The starting design was a 119-residue nanobody that sat against the frataxin-like domain protein of Neoehrlichia. Its CDR3 loop lay along the target's strands, with CDR1 alongside, while CDR2 and part of the framework met a neighbouring helical patch. All structures and binding outcomes described here were computed, and none was measured in an assay.

The target sequence was: MVKSLSISQFQNLACESLNSLLFLIENADYNNVLECDSYEGLIKIASEKNEYVISKHDFSMQIWVSSPLSGSVRFSYDSDLKIWCNEAGCNLVEFIKKEMHLLFNIVI

The starting nanobody sequence was: QVKLQESGGGLVQPGGSLRLSCASSVPISKFYDMGWYRQAPGKQRELVAGIRSDGTTKYADSVKGRFTISRDDAKNTVFLQMNSLTTEDTAVYYCNAIEYTSYYFREYWGQGTQVTVSS

In silico complex, binder last:
């Protein structure tokens, strides 16, 4: 079965994943329609009408997304597949790519 | 407005005990979870202990067996009982609370309380 992560392993993976995701969004935002802020373990992505929050949640060892389209969505790390998956089986990166395209016409 | 106020920090000798309190301005039953983090100089803030609304708890390995988190919903307060303290427990301790709904989540932090373990 999936090997459980230590809190330290989770923190490293989550921070690394959030940094990579922020990099992808910022580089794809050619027209600078988004305001992106980063804090320890948290990303805010905002436009005039919409705000995303993407955050690590240490207690649950998950990445959480607050989406203006989808509401609250939680992603757990699958150590075998080495991806973050939500309860519906969707990959975090693919989830964000789809919504950035739908809301902001940003192609990642 | 949600406010979290820590108390109970201070100076204590190694081997001693302290009990931290975190009083909430709103019913704590409304939070998905609450917890205590700590940050020592030059280190990242780390989870020390967490407690969910159903009473489920989680502890950092470094504090298991020495620290106990508890909640009192009637007093809107979460506690951290810290026993067998060592100098490595010296840090600012922060109370944290999480709101989670199907529409959004929100994180709240207290201002912190200093714990110093020194001979």
């Amino acid at each position: 079965m999936v090997k459980s992560l230590s809190i330290s392993q989770f923190q490293n993976l989550a921070c690394e994943s959030l940094n990579s995701l922020l990099f992808l969004i910022e580089n794809a935002d050619y027209n600078n329609v988004l305001e992106c802020d980063s804090y320890e373990g948290l990303i805010k992505i905002a436009s005039e009408k919409n705000e995303y929050v993407i955050s690590k949640h240490d207690f649950s060892m998950q990445i959480w997304v607050s989406s203006p389209l989808s509401g609250s969505v939680r992603f757990s790390y699958d150590s075998d597949l080495k991806i973050w998956c939500n309860e519906a089986g969707c990959n975090l990166v693919e989830f964000i790519k789809k919504e950035m395209h739908l809301l902001f016409n940003i192609v990642i | 407005q949600v406010k979290l106020q820590e108390s109970g920090g201070g100076l204590v000798q190694p081997g001693g005990s302290l009990r931290l309190s975190c009083a909430s301005s709103v019913p704590i039953s409304k939070f998905y979870d609450m917890g205590w983090y700590r940050q020592a100089p030059g280190k990242q803030r780390e989870l020390v202990a967490g407690i969910r609304s159903d009473g489920t708890t989680k502890y950092a390995d470094s504090v298991k067996g020495r620290f106990t988190i508890s909640r009192d919903d009637a007093k809107n307060t979460v506690f951290l009982q810290m026993n067998s303290l060592t100098t490595e427990d010296t840090a600012v301790y922060y109370c944290n609370a999480i709101e989670y709904t199907s529409y959004y989540f929100r994180e709240y932090w207290g201002q912190g309380t200093q714990v110093t373990v020194s001979s």

Residues are numbered sequentially along each chain, not by an antibody scheme. In the binder's CDR3, I98, Y100 and F105 gathered around target W64, and the backbone at T101, S102 and Y104 hydrogen-bonded to target S72. In CDR1, Y32 and D33 hydrogen-bonded to target R74 and H57, respectively. R52 and K58 of CDR2 rested on target F59, and framework residues Y37 and L47 met target D58.

The first design changed T to E at binder position 57, where the CDR2 threonine only grazed target F59. Predicted binding was essentially unchanged, and the starting design was kept. The glutamate found no lasting contact, and the hydrogen bond from binder R52 to target S60 disappeared, which suggested that neither interaction contributed much.

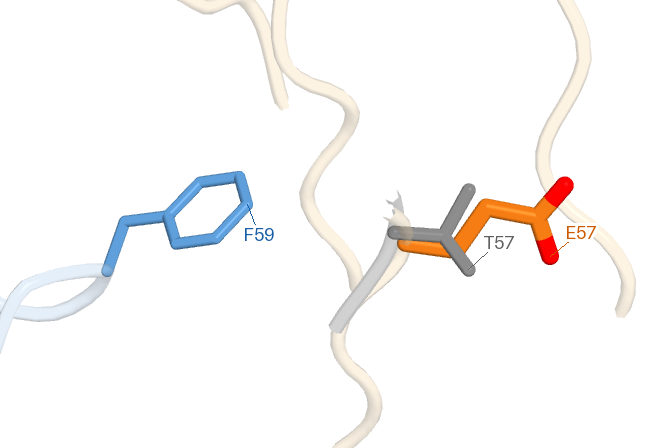
The change from T (gray) to E (orange) at position 57, with target F59 in blue. Here and below, any dashes link polar atoms that lie close in one sampled model; the text goes by what most predictions agree on, which may be fewer bonds.

In CDR3, Y was changed to N at position 100. The tyrosine lay against target W64, S72 and R74 and hydrogen-bonded to R74. This design was predicted to bind worse and was set aside. Asparagine still touched W64 and formed a hydrogen bond to S72, but it lost R74, and the backbone bonds from binder T101 and Y104 to target S72 also went. The ring probably both covered the surface and held the adjacent loop in place.

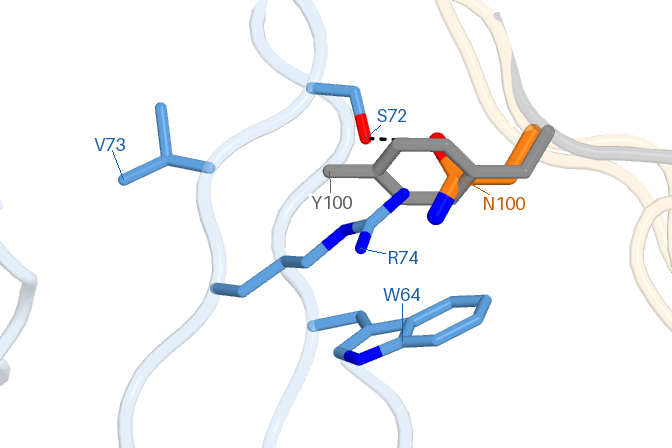
Y to N at position 100, shown with target W64, S72, V73 and R74.

Further along CDR3, Y was changed to R at position 103, where the tyrosine brushed target S66, S67, G71 and S72. The modelled interaction got stronger, making this the best design so far. Arginine made only glancing contact with S66, G71 and S72, so the contacts did not explain the gain. A flexible, hydrophilic side chain may have suited this peripheral site better than an aromatic ring.

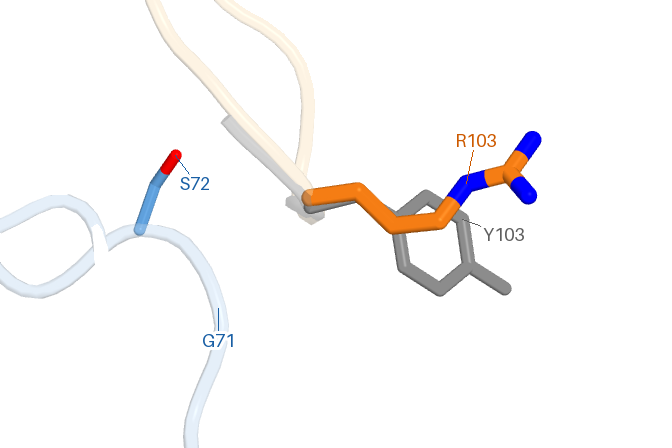
Y to R at position 103, beside target G71 and S72.

With R103 carried forward, S was changed to P at position 102, a CDR3 residue whose backbone hydrogen-bonded to the backbone of target S72. Predicted binding stayed about the same, and serine was retained. The bond survived with proline. Because proline has no amide hydrogen to donate, the binder probably supplied the carbonyl oxygen to this bond.

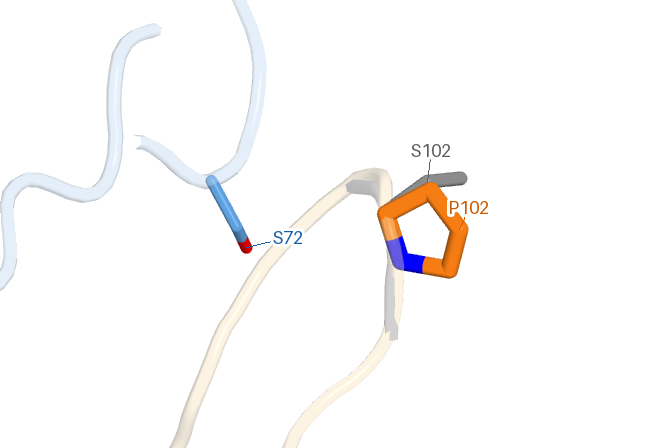
S to P at position 102, with target S72.

The same serine, with its main-chain bond to target S72, was the site of the next change, S to D at position 102. The modelled interaction was neither clearly stronger nor weaker, and the change was not adopted. Aspartate also preserved the bond. The similar results for serine, proline and aspartate suggested that this position worked mainly through its backbone.

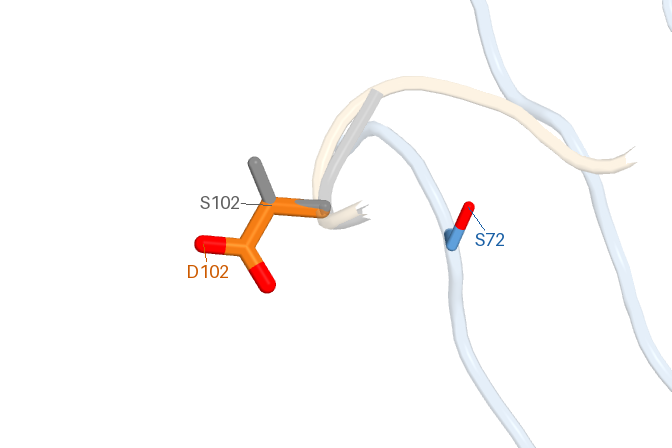
S to D at position 102, with target S72.

Another design changed Y to I at position 100, replacing the ring that contacted target W64 and S72 and hydrogen-bonded to R74. Predicted binding was greatly reduced, and tyrosine stayed. Isoleucine lay against W64 and S72 but made no hydrogen bond and no contact with R74. Hydrophobic bulk alone seemed insufficient, perhaps because a branched aliphatic group offered neither a flat face nor a polar tip to the arginine.

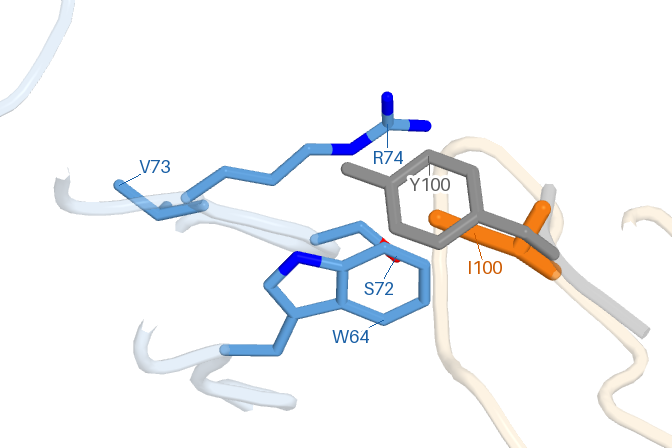
Y to I at position 100, shown with target W64, S72, V73 and R74.

In CDR1, D was changed to T at position 33, where aspartate hydrogen-bonded to target H57 and rested against F59. This design was predicted to bind about as well as the best design so far and did not replace it. Threonine kept the hydrogen bond and packed against both H57 and F59, so a negative charge was apparently not required here.

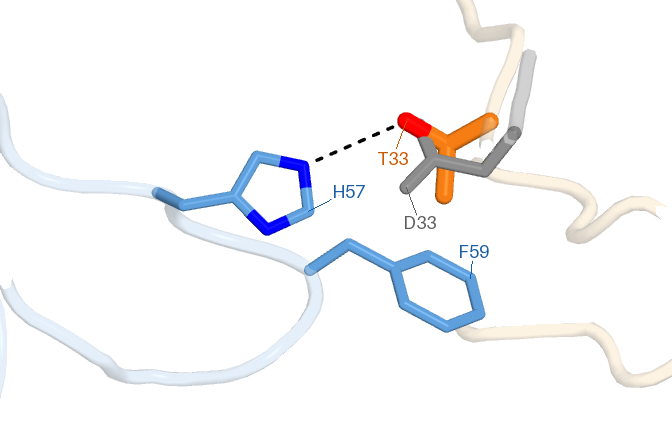
D to T at position 33, next to target H57 and F59.

The change from I to M at position 51 involved a CDR2 residue in marginal contact with target F59. It left predicted binding much as it was and was not kept. Methionine touched F59 just as lightly, suggesting that the longer hydrophobic chain found nothing more to engage.

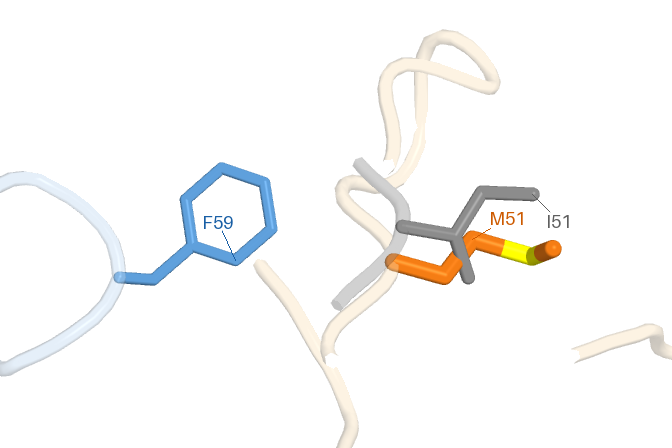
I to M at position 51, with target F59.

At the neighbouring site, R was changed to Y at position 52, where the arginine lay against target F59. The design was predicted to bind far worse and was discarded. The nanobody could no longer be placed reliably on the target, so no contacts could be assigned to the tyrosine. A rigid ring may not have fitted where the flexible arginine had lain, although this remained conjecture.

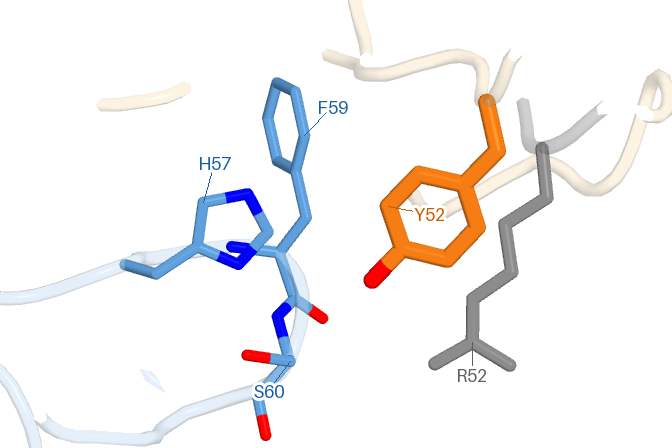
R to Y at position 52, shown with target H57, F59 and S60.

A charge reversal followed, R to D at position 103, where arginine skimmed target S66, G71 and S72. The modelled interaction held roughly steady, and arginine remained in place. Aspartate made the same light contacts. Positive charge was therefore an unlikely source of the earlier gain, which more plausibly came from exchanging tyrosine for a hydrophilic residue.

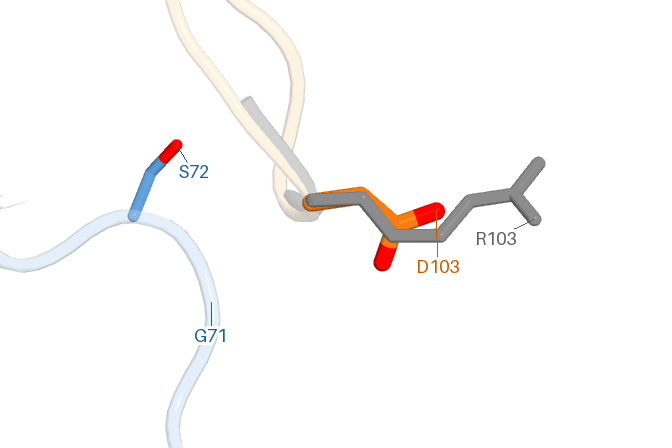
R to D at position 103, beside target G71 and S72.

Next, Y was changed to D at position 100, where tyrosine covered target W64, S72 and R74 and hydrogen-bonded to the arginine. This change was predicted to weaken binding and was dropped. Aspartate touched W64, hydrogen-bonded to S72 and formed a salt bridge with R74, yet binder T101 and Y104 lost their backbone bonds to target S72, as they had with asparagine. The salt bridge apparently could not make up for the missing ring. Both short polar residues fared less badly than isoleucine, possibly because they could still form a hydrogen bond.

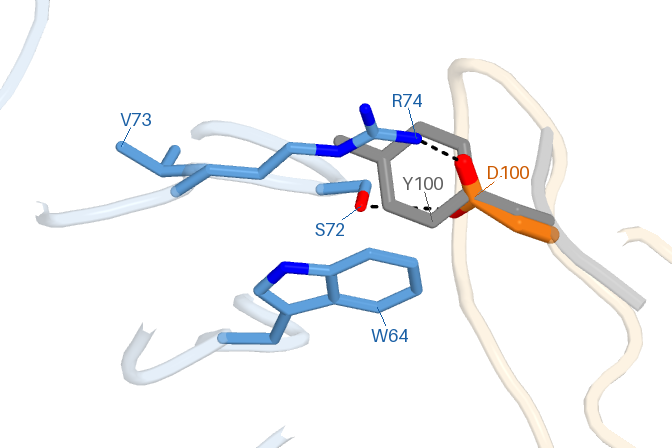
Y to D at position 100, shown with target W64, S72, V73 and R74.

One residue along, T was changed to I at position 101, whose backbone hydrogen-bonded to target S72. The modelled interaction became much weaker, so threonine was kept. Isoleucine had no stable contact with the target, binder S102 lost its backbone bond to target S72, and binder F105 came away from target V65. Although threonine made its contact through the main chain, its small polar side chain probably helped maintain the shape of the loop.

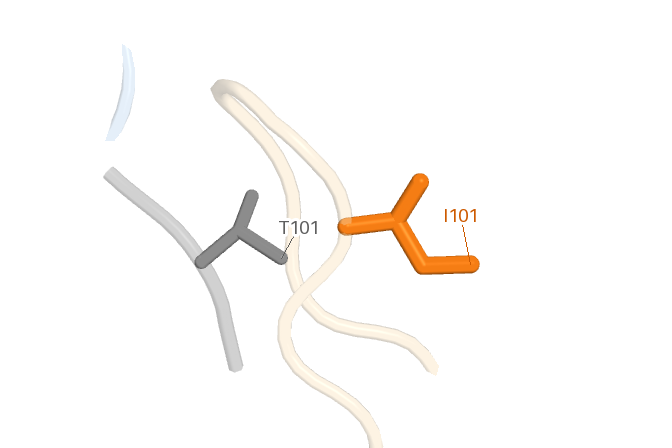
T to I at position 101, with the old binder laid onto the new pose and no target residue near enough to be drawn.

Near the base of CDR3, I was changed to V at position 98, where isoleucine pressed against target H57 and W64. Predicted binding was improved, and this design, carrying both V98 and R103, became the best so far. Valine kept the contact with W64 but no longer packed against H57, so no added contact accounted for the result. The smaller side chain may have eased crowding around the tryptophan.

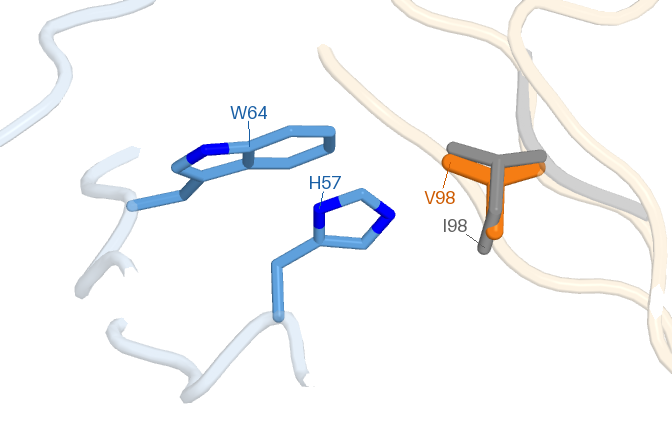
I to V at position 98, next to target H57 and W64.

On that background, Y was changed to E at position 32. This CDR1 tyrosine leaned on target H57 and W64 and hydrogen-bonded to R74. There was no appreciable difference in predicted binding, and tyrosine was retained. Glutamate gave up the packing but formed a salt bridge with R74, while binder V98 came into contact with target H57. These gains and losses may have roughly cancelled.

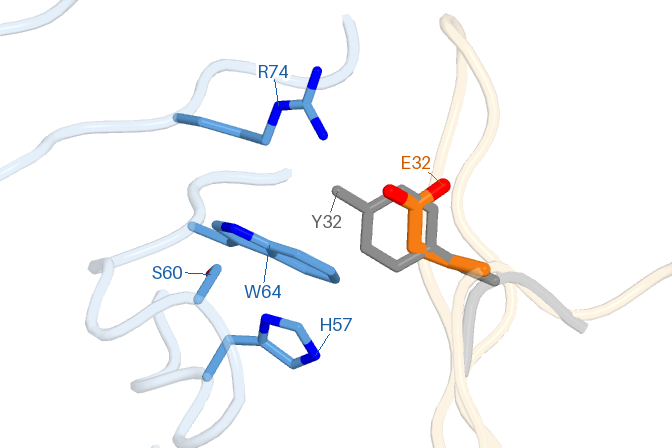
Y to E at position 32, shown with target H57, S60, W64 and R74.

Also in CDR1, K was changed to S at position 30, where lysine had no persistent contact with the target. Predicted binding was effectively unchanged, and the best design so far stood. Serine made no lasting contact either, consistent with a position outside the interface.

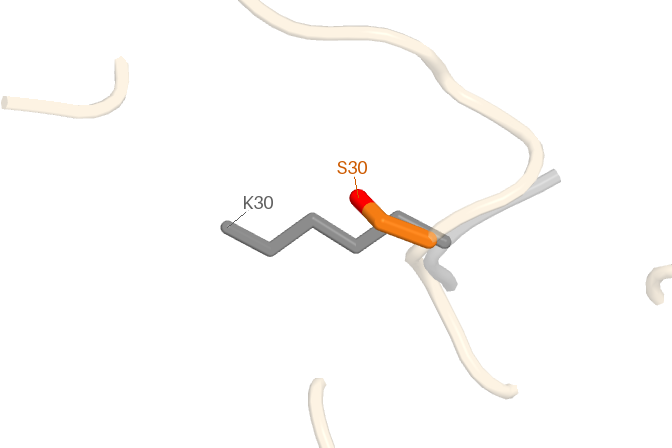
K to S at position 30, with no target residue near enough to be drawn.

The change from D to S at position 33 replaced the aspartate that hydrogen-bonded to target H57. It was predicted to weaken binding sharply and was not carried forward. No dependable arrangement of the complex emerged, leaving the contacts of serine unknown. Since threonine had been tolerated, loss of charge alone was an unlikely cause. Serine may have been too small or too mobile to fill the site and hold the bond to H57.

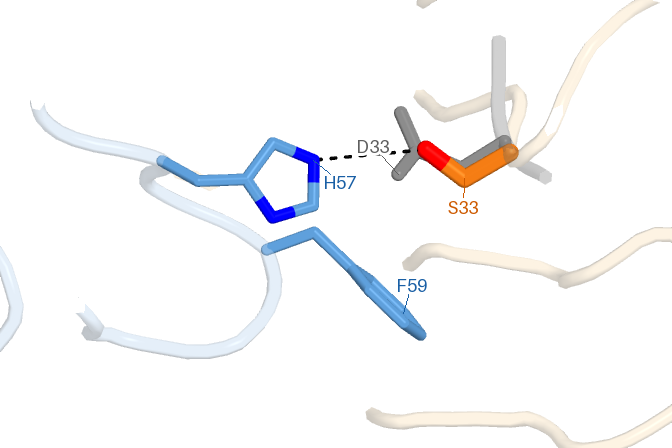
D to S at position 33, next to target H57 and F59.

The best design overall combined Y to R at position 103 with I to V at position 98. It was predicted to bind far better than the starting design, and its interface was modelled with confidence.

Its sequence was: QVKLQESGGGLVQPGGSLRLSCASSVPISKFYDMGWYRQAPGKQRELVAGIRSDGTTKYADSVKGRFTISRDDAKNTVFLQMNSLTTEDTAVYYCNAVEYTSRYFREYWGQGTQVTVSS

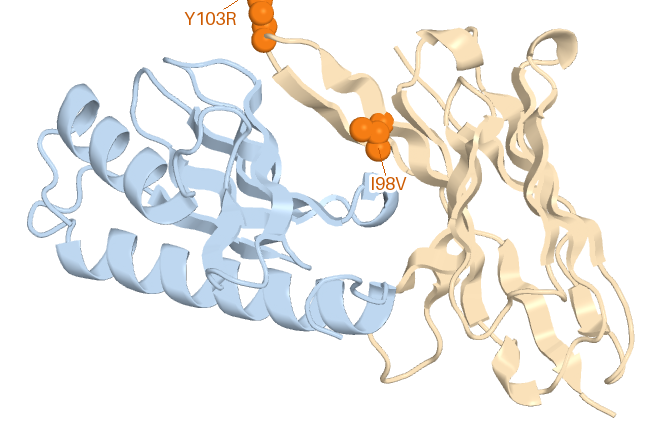
The whole final complex, with the target in pale blue, the binder in pale orange and the changed side chains, V98 and R103, as orange spheres.

Taken together, the predictions favored a binder whose CDR3 surrounded target W64 and laid its backbone against target S72. Tyrosine was preferred at binder position 100, where it spanned target W64, S72 and R74, and valine was preferred to isoleucine at 98. Threonine at 101 appeared to support the backbone bonds, whereas 102 accepted varied side chains and 103 did well with either charge in place of tyrosine. Outside CDR3, the predictions favored aspartate or threonine at 33 to bond with target H57, arginine at 52 against target F59, and tyrosine or glutamate at 32 to engage target R74. Binder F105 on the target's strands, Y37 and L47 at target D58, and K58 at target I7 and F59 also formed part of the interface, but their preferences were not tested.

The changes to avoid, on these predictions, were short polar or aliphatic replacements for Y100, isoleucine at 101, tyrosine at 52 and serine at 33. Those tried at binder positions 30, 51 and 57, which had little or no contact with the target, made little difference to predicted binding.